Mutating a nanobody against a Paracoccaceae anti-sigma factor antagonist

The starting design was a 112-residue nanobody set against a largely helical face of an anti-sigma factor antagonist from Paracoccaceae. Every structure described here was computed, and every gain, loss or tie was an estimate from those calculations, with nothing measured. Residues are numbered sequentially along each chain, without an antibody numbering scheme.

Target sequence: MNVREQERGNVLVLSIDEKRLDAHKAPRLREEIISRIDQGRHLIVIDLAATEFMDSSGLGALVSCLKRLGPQGGIAVASIGSSVSRLFSLTRMNRVFSLHDSVDEAVAQLES

Starting nanobody: EVQLVESGGGLVQAGGSLRLSCVASGIDVDGVALAWYRQPPGNERDWVATIFSDIKLYADSVKGRFTVSRDNAKNTLYLQMNSLEPEDTATYYCWDVVNDIWGQGTLVTVSS

Predicted starting complex, target first:
């Protein structure tokens, strides 16, 4: 799994280079994000611009990361396509995660 | 083959309690996003509650009165309904969100 990092002030942007985030990819997705959390990163944007599909396993990986981070940090999700957006809406995880059309909007939200 | 079978519905007086069960086969209830919906007579299905990982979400109309839970050993999703009101009268369905599988429903009638 290729993950590109970008520092935007105190926000770490992780761009996930995977078309499908399913049961096969979910463990590695969780590991990549949790390793940065454990290294002290508290404000994280997950950029899913490359992701065309996500299932409950991929979403569960994000939930695990949010639980690991705790209430003092923040995770925002950016650049989601219509299929991924529908998964968040149907599962009501759009009430749990901050969802944004772009990385710039997500960074601005977390810095505010 | 994924199947969901609801049970536990019936006639109950206002103020009473009832516990619904949704027994799953073909999936593990621990690994999926599961929801309760209800369809009042002559109306559309309305969202009631969602459980995914440790996250439990409720519609505003049922917060504080209904509790969603699961028992992984019995592969069963539960909806505990307390302080029932006549407006809670509906057919209650469980739903596997990702697989788009519905149960057949169980009728709850709340009398005054």
């Amino acid at each position: 799994m290729n993950v590109r990092e970008q520092e935007r002030g105190n926000v770490l942007v992780l761009s996930i280079d995977e078309k499908r985030l399913d049961a096969h990819k979910a463990p590695r997705l969780r590991e990549e994000i949790i390793s940065r959390i454990d290294q002290g990163r508290h404000l994280i944007v997950i950029d899913l611009a490359a992701t065309e599909f996500m299932d409950s396993s991929g979403l569960g990986a994000l939930v695990s990361c949010l639980k690991r981070l705790g209430p003092q940090g923040g995770i925002a999700v950016a650049s989601i396509g219509s299929s991924v957006s529908r998964l968040f809406s149907l599962t009501r995880m759009n009430r749990v995660f901050s969802l944004h059309d772009s990385v710039d909007e997500a960074v601005a939200q977390l810095e505010s | 083959e994924v199947q969901l079978v609801e049970s536990g519905g019936g006639l109950v007086q206002a103020g009473g309690s009832l516990r619904l069960s949704c027994v799953a086969s073909g999936i593990d209830v621990d690994g999926v996003a599961l929801a309760w919906y209800r369809q009042p007579p002559g109306n559309e299905r309305d969202w009631v509650a969602t459980i995914f990982s440790d996250i439990k979400l409720y519609a505003d109309s049922v917060k504080g009165r209904f509790t969603v839970s699961r028992d992984n050993a019995k592969n069963t999703l539960y909806l505990q309904m307390n302080s029932l009101e006549p407006e809670d009268t509906a057919t209650y369905y469980c739903w596997d969100v990702v697989n788009d599988i519905w149960g057949q429903g169980t009728l709850v009638t709340v009398s005054s």

Most of the contact came from CDR2. The binder's F52 lay against the target's S56, L59, G60, V63 and M93, while its neighbors I55 and L57 extended the coverage to the target's V96 and R92, and its D54 formed a salt bridge with the target's K67. The binder's A33 in CDR1 and V97 in CDR3 both met the target's T91, and framework W47 rested against the target's R92 and R95. Each candidate was made from the best design so far, the parent, and compared with it.

The first candidate carried I55F in CDR2, where the isoleucine had nestled against the target's V63, M93 and V96. It scored far below the parent, and no reliable binding pose emerged. Both side chains are hydrophobic, so the likely trouble was shape, with a broad, rigid ring unable to use the space that held a branched aliphatic group.

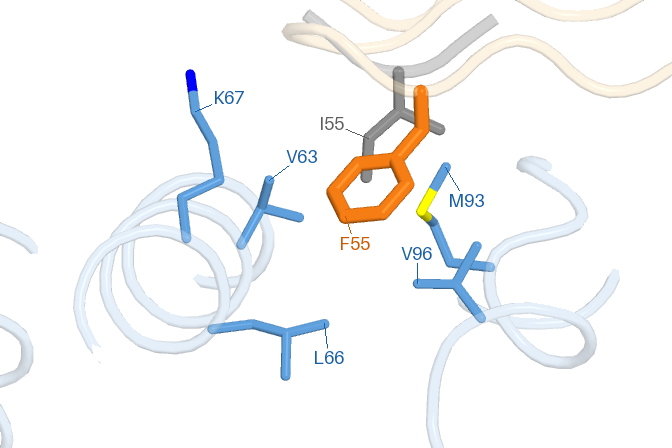
I55F is shown with the old side chain in gray, the new one in orange, and target residues V63, L66, K67, M93 and V96 in blue. Throughout, dashed lines are the polar contacts of just the one model drawn; the text goes by what most predictions agree on, which may be fewer bonds.

G31R added a long, positive side chain in CDR1, where the glycine had only grazed the target's S56. This candidate came in below the parent. The arginine also just brushed S56, so the contacts did not explain the drop, though a charge without a partner may have been a liability.

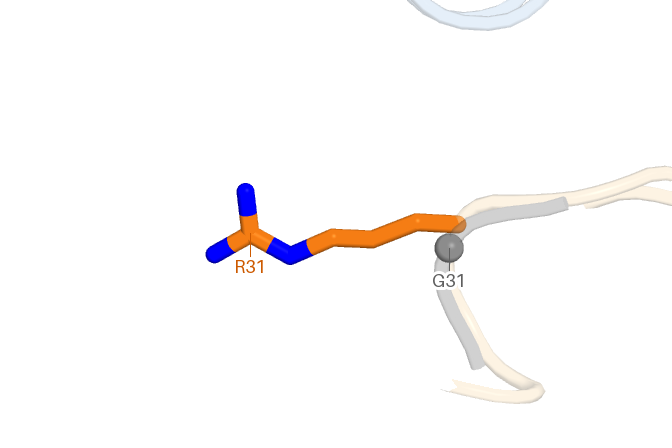
G31R is shown with no target residue close enough to be drawn.

Also in CDR1, A33V enlarged an alanine that sat against the target's T91. The result was far above the parent, and this became the new parent. Valine kept the same partner, and its two extra methyl groups probably filled the space beside the threonine more completely. The binder's D54 stopped packing against the target's K67, a loss the design evidently could afford.

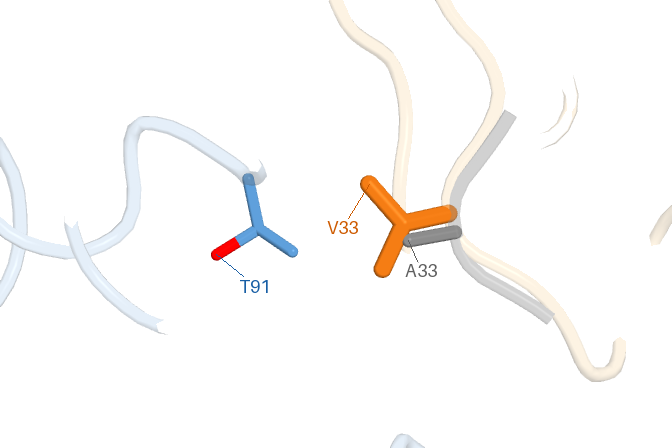
A33V is shown beside the target's T91.

The next candidate combined G31E in CDR1 with F52V in CDR2. The glycine had been at the fringe near the target's S56, while the phenylalanine had covered the target's L59, G60, V63 and M93. The pair scored far below the parent and could not be placed on the target with confidence. Losing a large ring from a hydrophobic patch was the natural suspect, but this candidate alone could not separate that from the added negative charge.

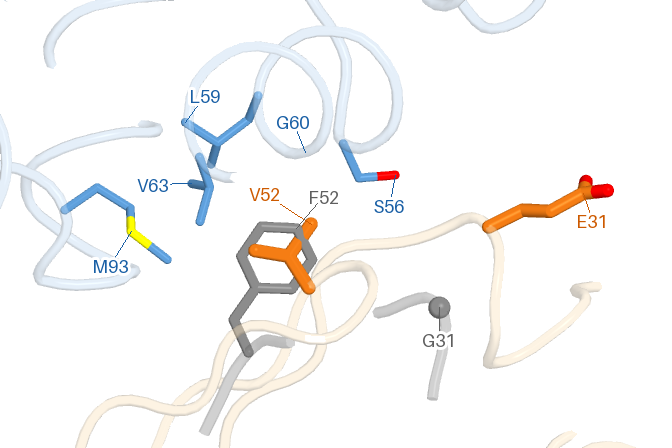
F52V and G31E are shown with the target's S56, L59, G60, V63 and M93.

G31M replaced the same glycine, still barely in reach of the target's S56, with a long, uncharged side chain. It scored about level with the parent, which was retained. Methionine made no more contact than glycine had. Since length alone was tolerated, the earlier cost of arginine may have come from its charge.

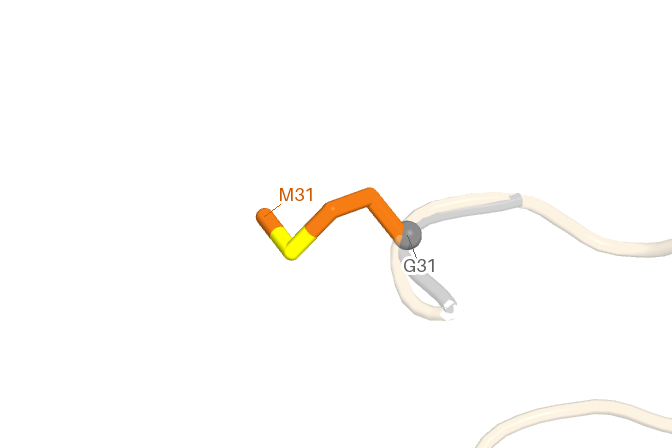
G31M is shown with no target residue near enough to appear.

In CDR2, T50K changed a threonine that lightly touched the target's T91 and R92. The candidate fell far below the parent, with no dependable pose. A lysine here would plausibly have been crowded, and it would have brought a positive charge close to the target's R92.

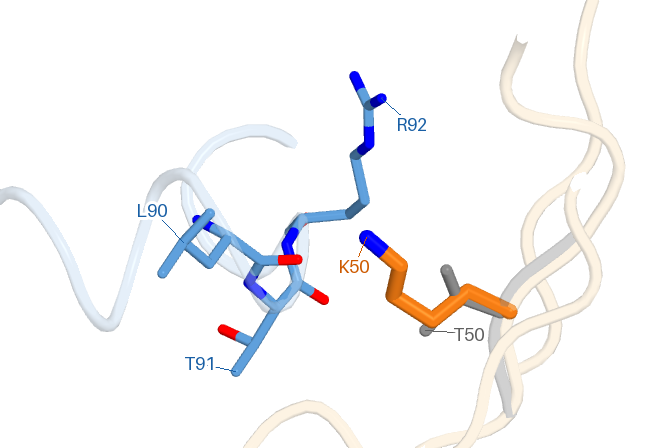
T50K is laid onto the parent's pose, with the target's L90, T91 and R92.

S53L altered a CDR2 serine that had only skimmed the target's V63 and K67. It scored above the parent and was carried forward alongside A33V. The leucine settled against V63, a target residue already contacted by the binder's F52 and I55. Replacing a short polar group with a longer nonpolar one probably extended the hydrophobic cover over that helix.

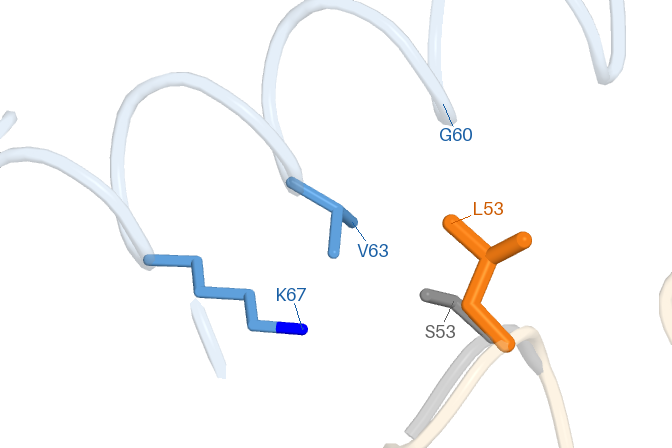
S53L is shown with the target's G60, V63 and K67.

At the end of CDR2, Y58D exchanged a tyrosine in glancing contact with the target's R95 for an aspartate. The two designs scored much the same, and the parent stayed. The new residue made a backbone hydrogen bond to R95, but no salt bridge appeared. An acid near an arginine in the interface need not pair with it, and this side chain seemed to contribute little.

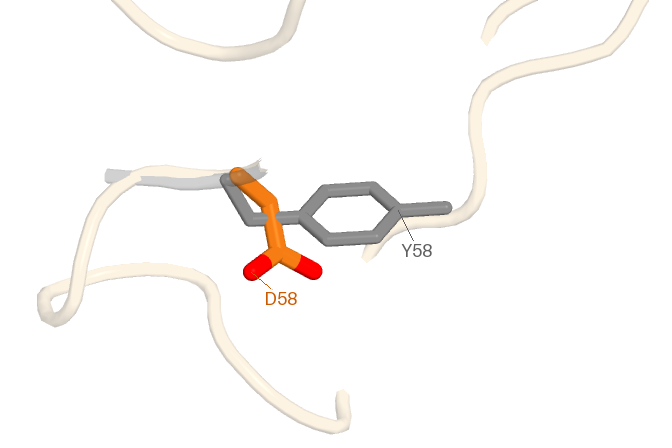
Y58D is shown without target residues, none being close enough to draw.

T50S removed a single methyl group from the CDR2 threonine at the edge of the target's T91 and R92. It scored far below the parent, and the complex could no longer be modelled confidently. Crowding and charge could not account for this, and the sparse contacts did not explain it either. With both a larger and a smaller replacement faring badly, the branched threonine may have been supporting the shape of the binder's own surface.

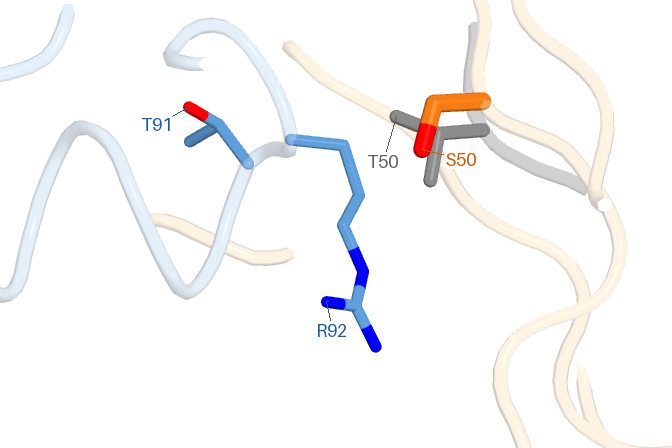
T50S is shown next to the target's T91 and R92.

F52V was then tried alone, shortening the CDR2 side chain that spanned the target's S56, L59, G60, V63 and M93. The candidate landed far below the parent, again without a trustworthy pose. This mutation was therefore damaging enough to account for the earlier double mutant, leaving the effect of G31E unknown. A glycine in a helix, like the target's G60, leaves a shallow hollow that suits a flat ring, and valine was probably too short to reach across it.

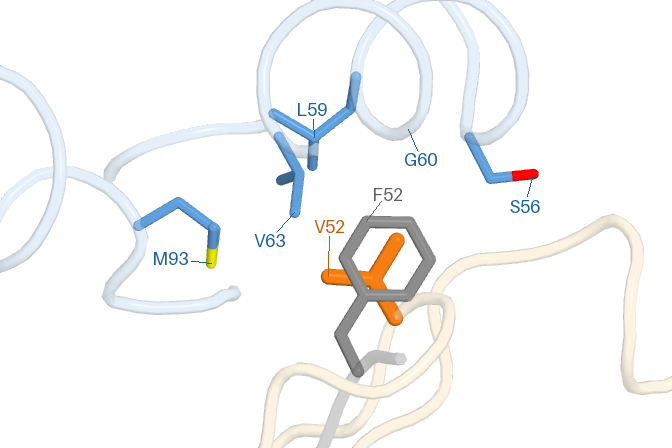
F52V is shown with the target's S56, L59, G60, V63 and M93.

Another candidate put two tyrosines into CDR2, through F52Y and L57Y. The phenylalanine had occupied that same patch around the target's G60, and the leucine had leaned on the target's R92 and V96. Together they scored far below the parent and gave no convincing pose. A hydroxyl at 52 might have been buried without a partner, or a ring at 57 might have been too bulky, but the two possibilities could not be told apart.

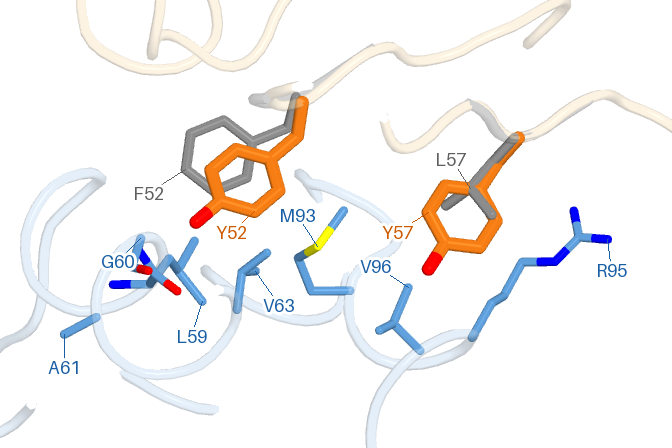
F52Y and L57Y are laid onto the parent's pose, with target residues including L59, G60, V63, M93, R95 and V96.

In CDR3, V97I added one carbon to a valine seated against the target's L90 and T91. This put the candidate far below the parent. Isoleucine kept both partners, and the binder's neighboring V98 even gained contact with the target's S56. The contacts alone did not explain the loss, but the extra bulk may have shifted an already snug fit.

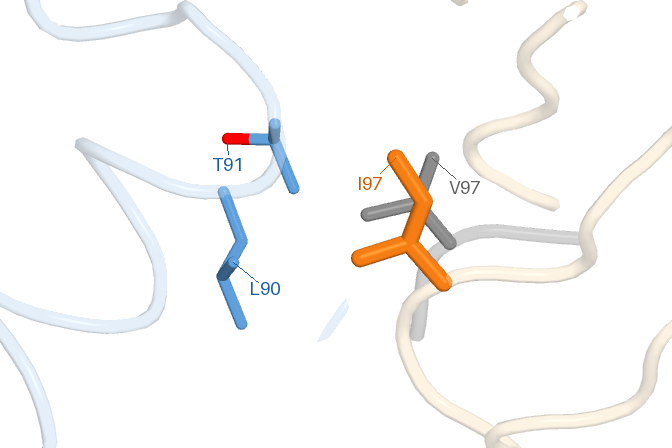
V97I is shown against the target's L90 and T91.

V33I made the same one-carbon addition in CDR1, at the valine resting on the target's T91. It scored far below the parent. The isoleucine reached the target's S56 as well as T91, and the binder's V98 again picked up S56, so a wider set of contacts was no guarantee of a better fit. Taken with A33V, this suggested a space that alanine underfilled and isoleucine overfilled.

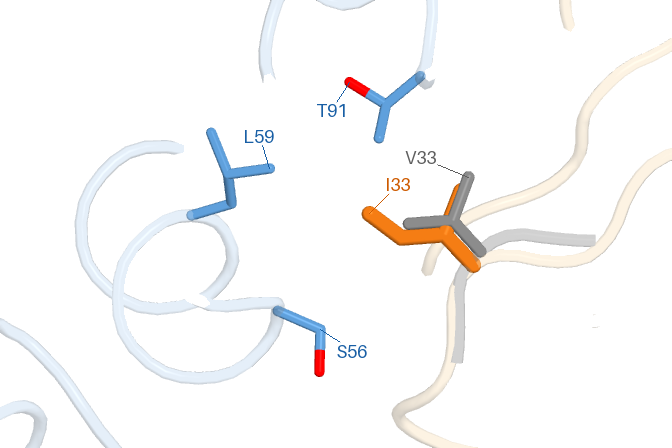
V33I is shown with the target's S56, L59 and T91.

V32A in CDR1 and V98F in CDR3 came together. The valine at 32 had made no lasting contact with the target, and the one at 98 had only brushed the target's S56, L87 and T91. The pair scored above the parent, and both mutations were kept. A32 still had no steady partner, whereas F98 lay against the target's D55, S56, L59, L87 and T91, and the binder's W95 gained contact with the target's L90. A ring filling space that valine had barely entered was a plausible explanation, although neither mutation was tested alone and V32A could have helped by changing the loop.

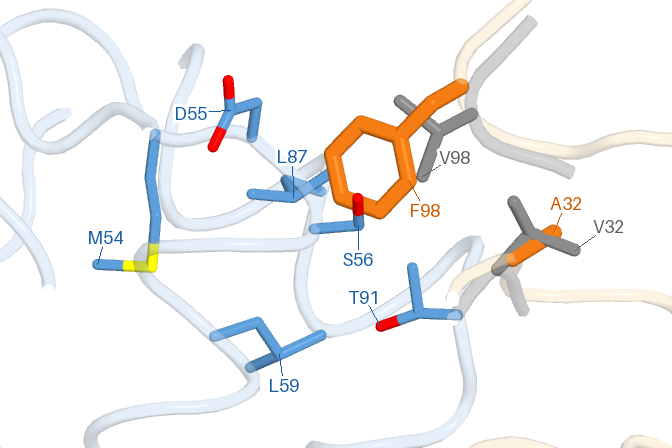
V98F and V32A are shown with the target's M54, D55, S56, L59, L87 and T91.

V97A trimmed the CDR3 valine that pressed on the target's L90 and T91. The candidate scored below the parent. Alanine only grazed the target's L87 and T91, and the surrounding contacts rearranged. The binder's G31, Y37 and T50 gained hydrogen bonds involving backbone atoms, to the target's S56, L90 and T91 respectively. Meanwhile, Y37 lost its hydrogen bond to the target's R92, F52 left the target's M93, and F98 left T91. The new bonds apparently did not repay those losses, and valine looked the best size of the three tried here.

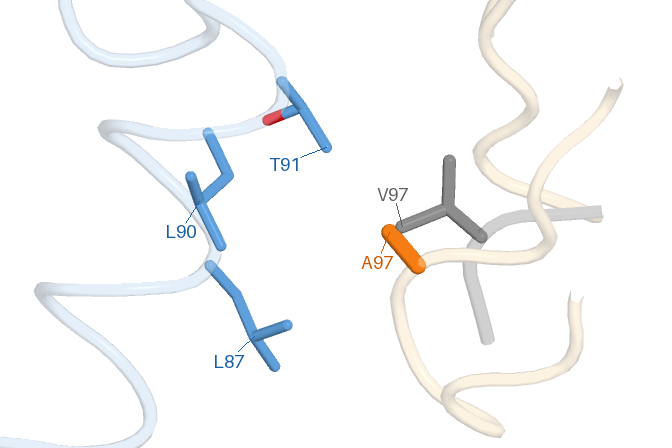
V97A is shown with the target's L87, L90 and T91.

Y58W in CDR2 was paired with F98Y in CDR3. In this parent, the tyrosine at 58 made a backbone hydrogen bond to the target's R95, and the phenylalanine covered the target's D55, S56, L59, L87 and T91. The combination scored far below the parent. W58 merely skimmed R95, Y98 held on to D55 alone, and the binder's F52 lost the target's S56. The added hydroxyl may have kept the ring at 98 out of its partly hydrophobic site, but the tryptophan could also have contributed.

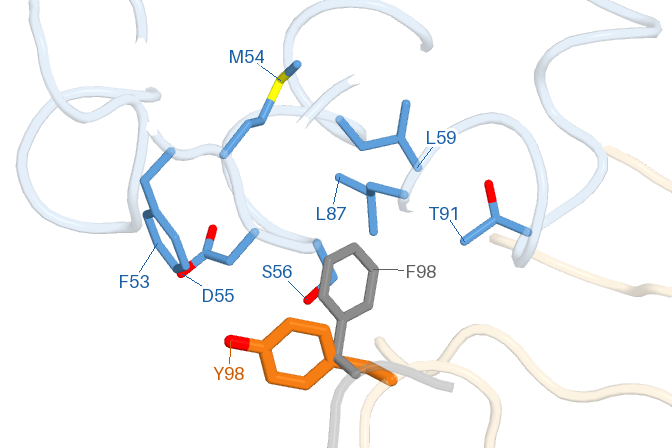
F98Y is shown with target residues including D55, S56, L59, L87 and T91.

The best design overall carried V32A, A33V, S53L and V98F. It scored far above the starting design, and its interface was predicted with confidence.

Final nanobody: EVQLVESGGGLVQAGGSLRLSCVASGIDVDGAVLAWYRQPPGNERDWVATIFLDIKLYADSVKGRFTVSRDNAKNTLYLQMNSLEPEDTATYYCWDVFNDIWGQGTLVTVSS

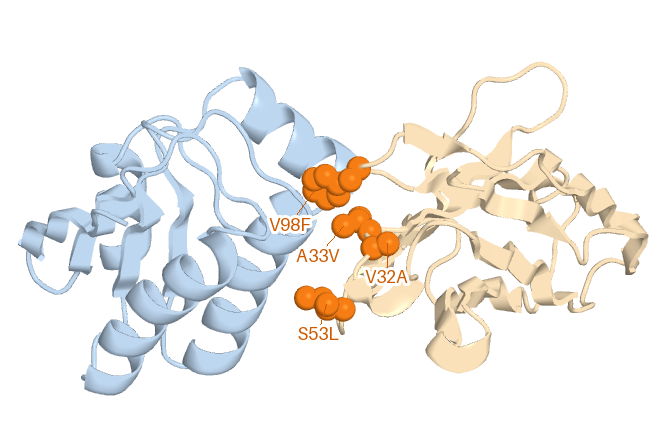
The final complex is shown with the target in pale blue, the binder in pale orange, and side chains that differ from the start as orange spheres.

For this target, the predictions favored closely fitted hydrophobic side chains over two adjoining areas. The target's L59, G60, V63, M93 and V96 were best served by phenylalanine at binder position 52, isoleucine at 55 and leucines at 53 and 57. Around the target's L87, L90 and T91, the preference was for valines at 33 and 97, with phenylalanine at 98 reaching toward S56 and L59 in the company of alanine at 32. Threonine at 50 was worth preserving despite its slight contact. The best model also kept the binder's W47 and W95 against the target, with polar links from the binder's D54, Y37 and Y58 to the target's K67, R92 and R95 respectively.

The predictions argued against shrinking 52 or 97, enlarging 33 or 97 beyond valine, placing phenylalanine at 55, or putting lysine or serine at 50. Tyrosines at 52, 57 and 98 and tryptophan at 58 were suspect, though each was tried only in a pair. Position 31 offered no gain, and arginine there was unfavorable. Added bulk was favored only where there seemed to be room for it, and at the tight positions a single extra carbon was too much.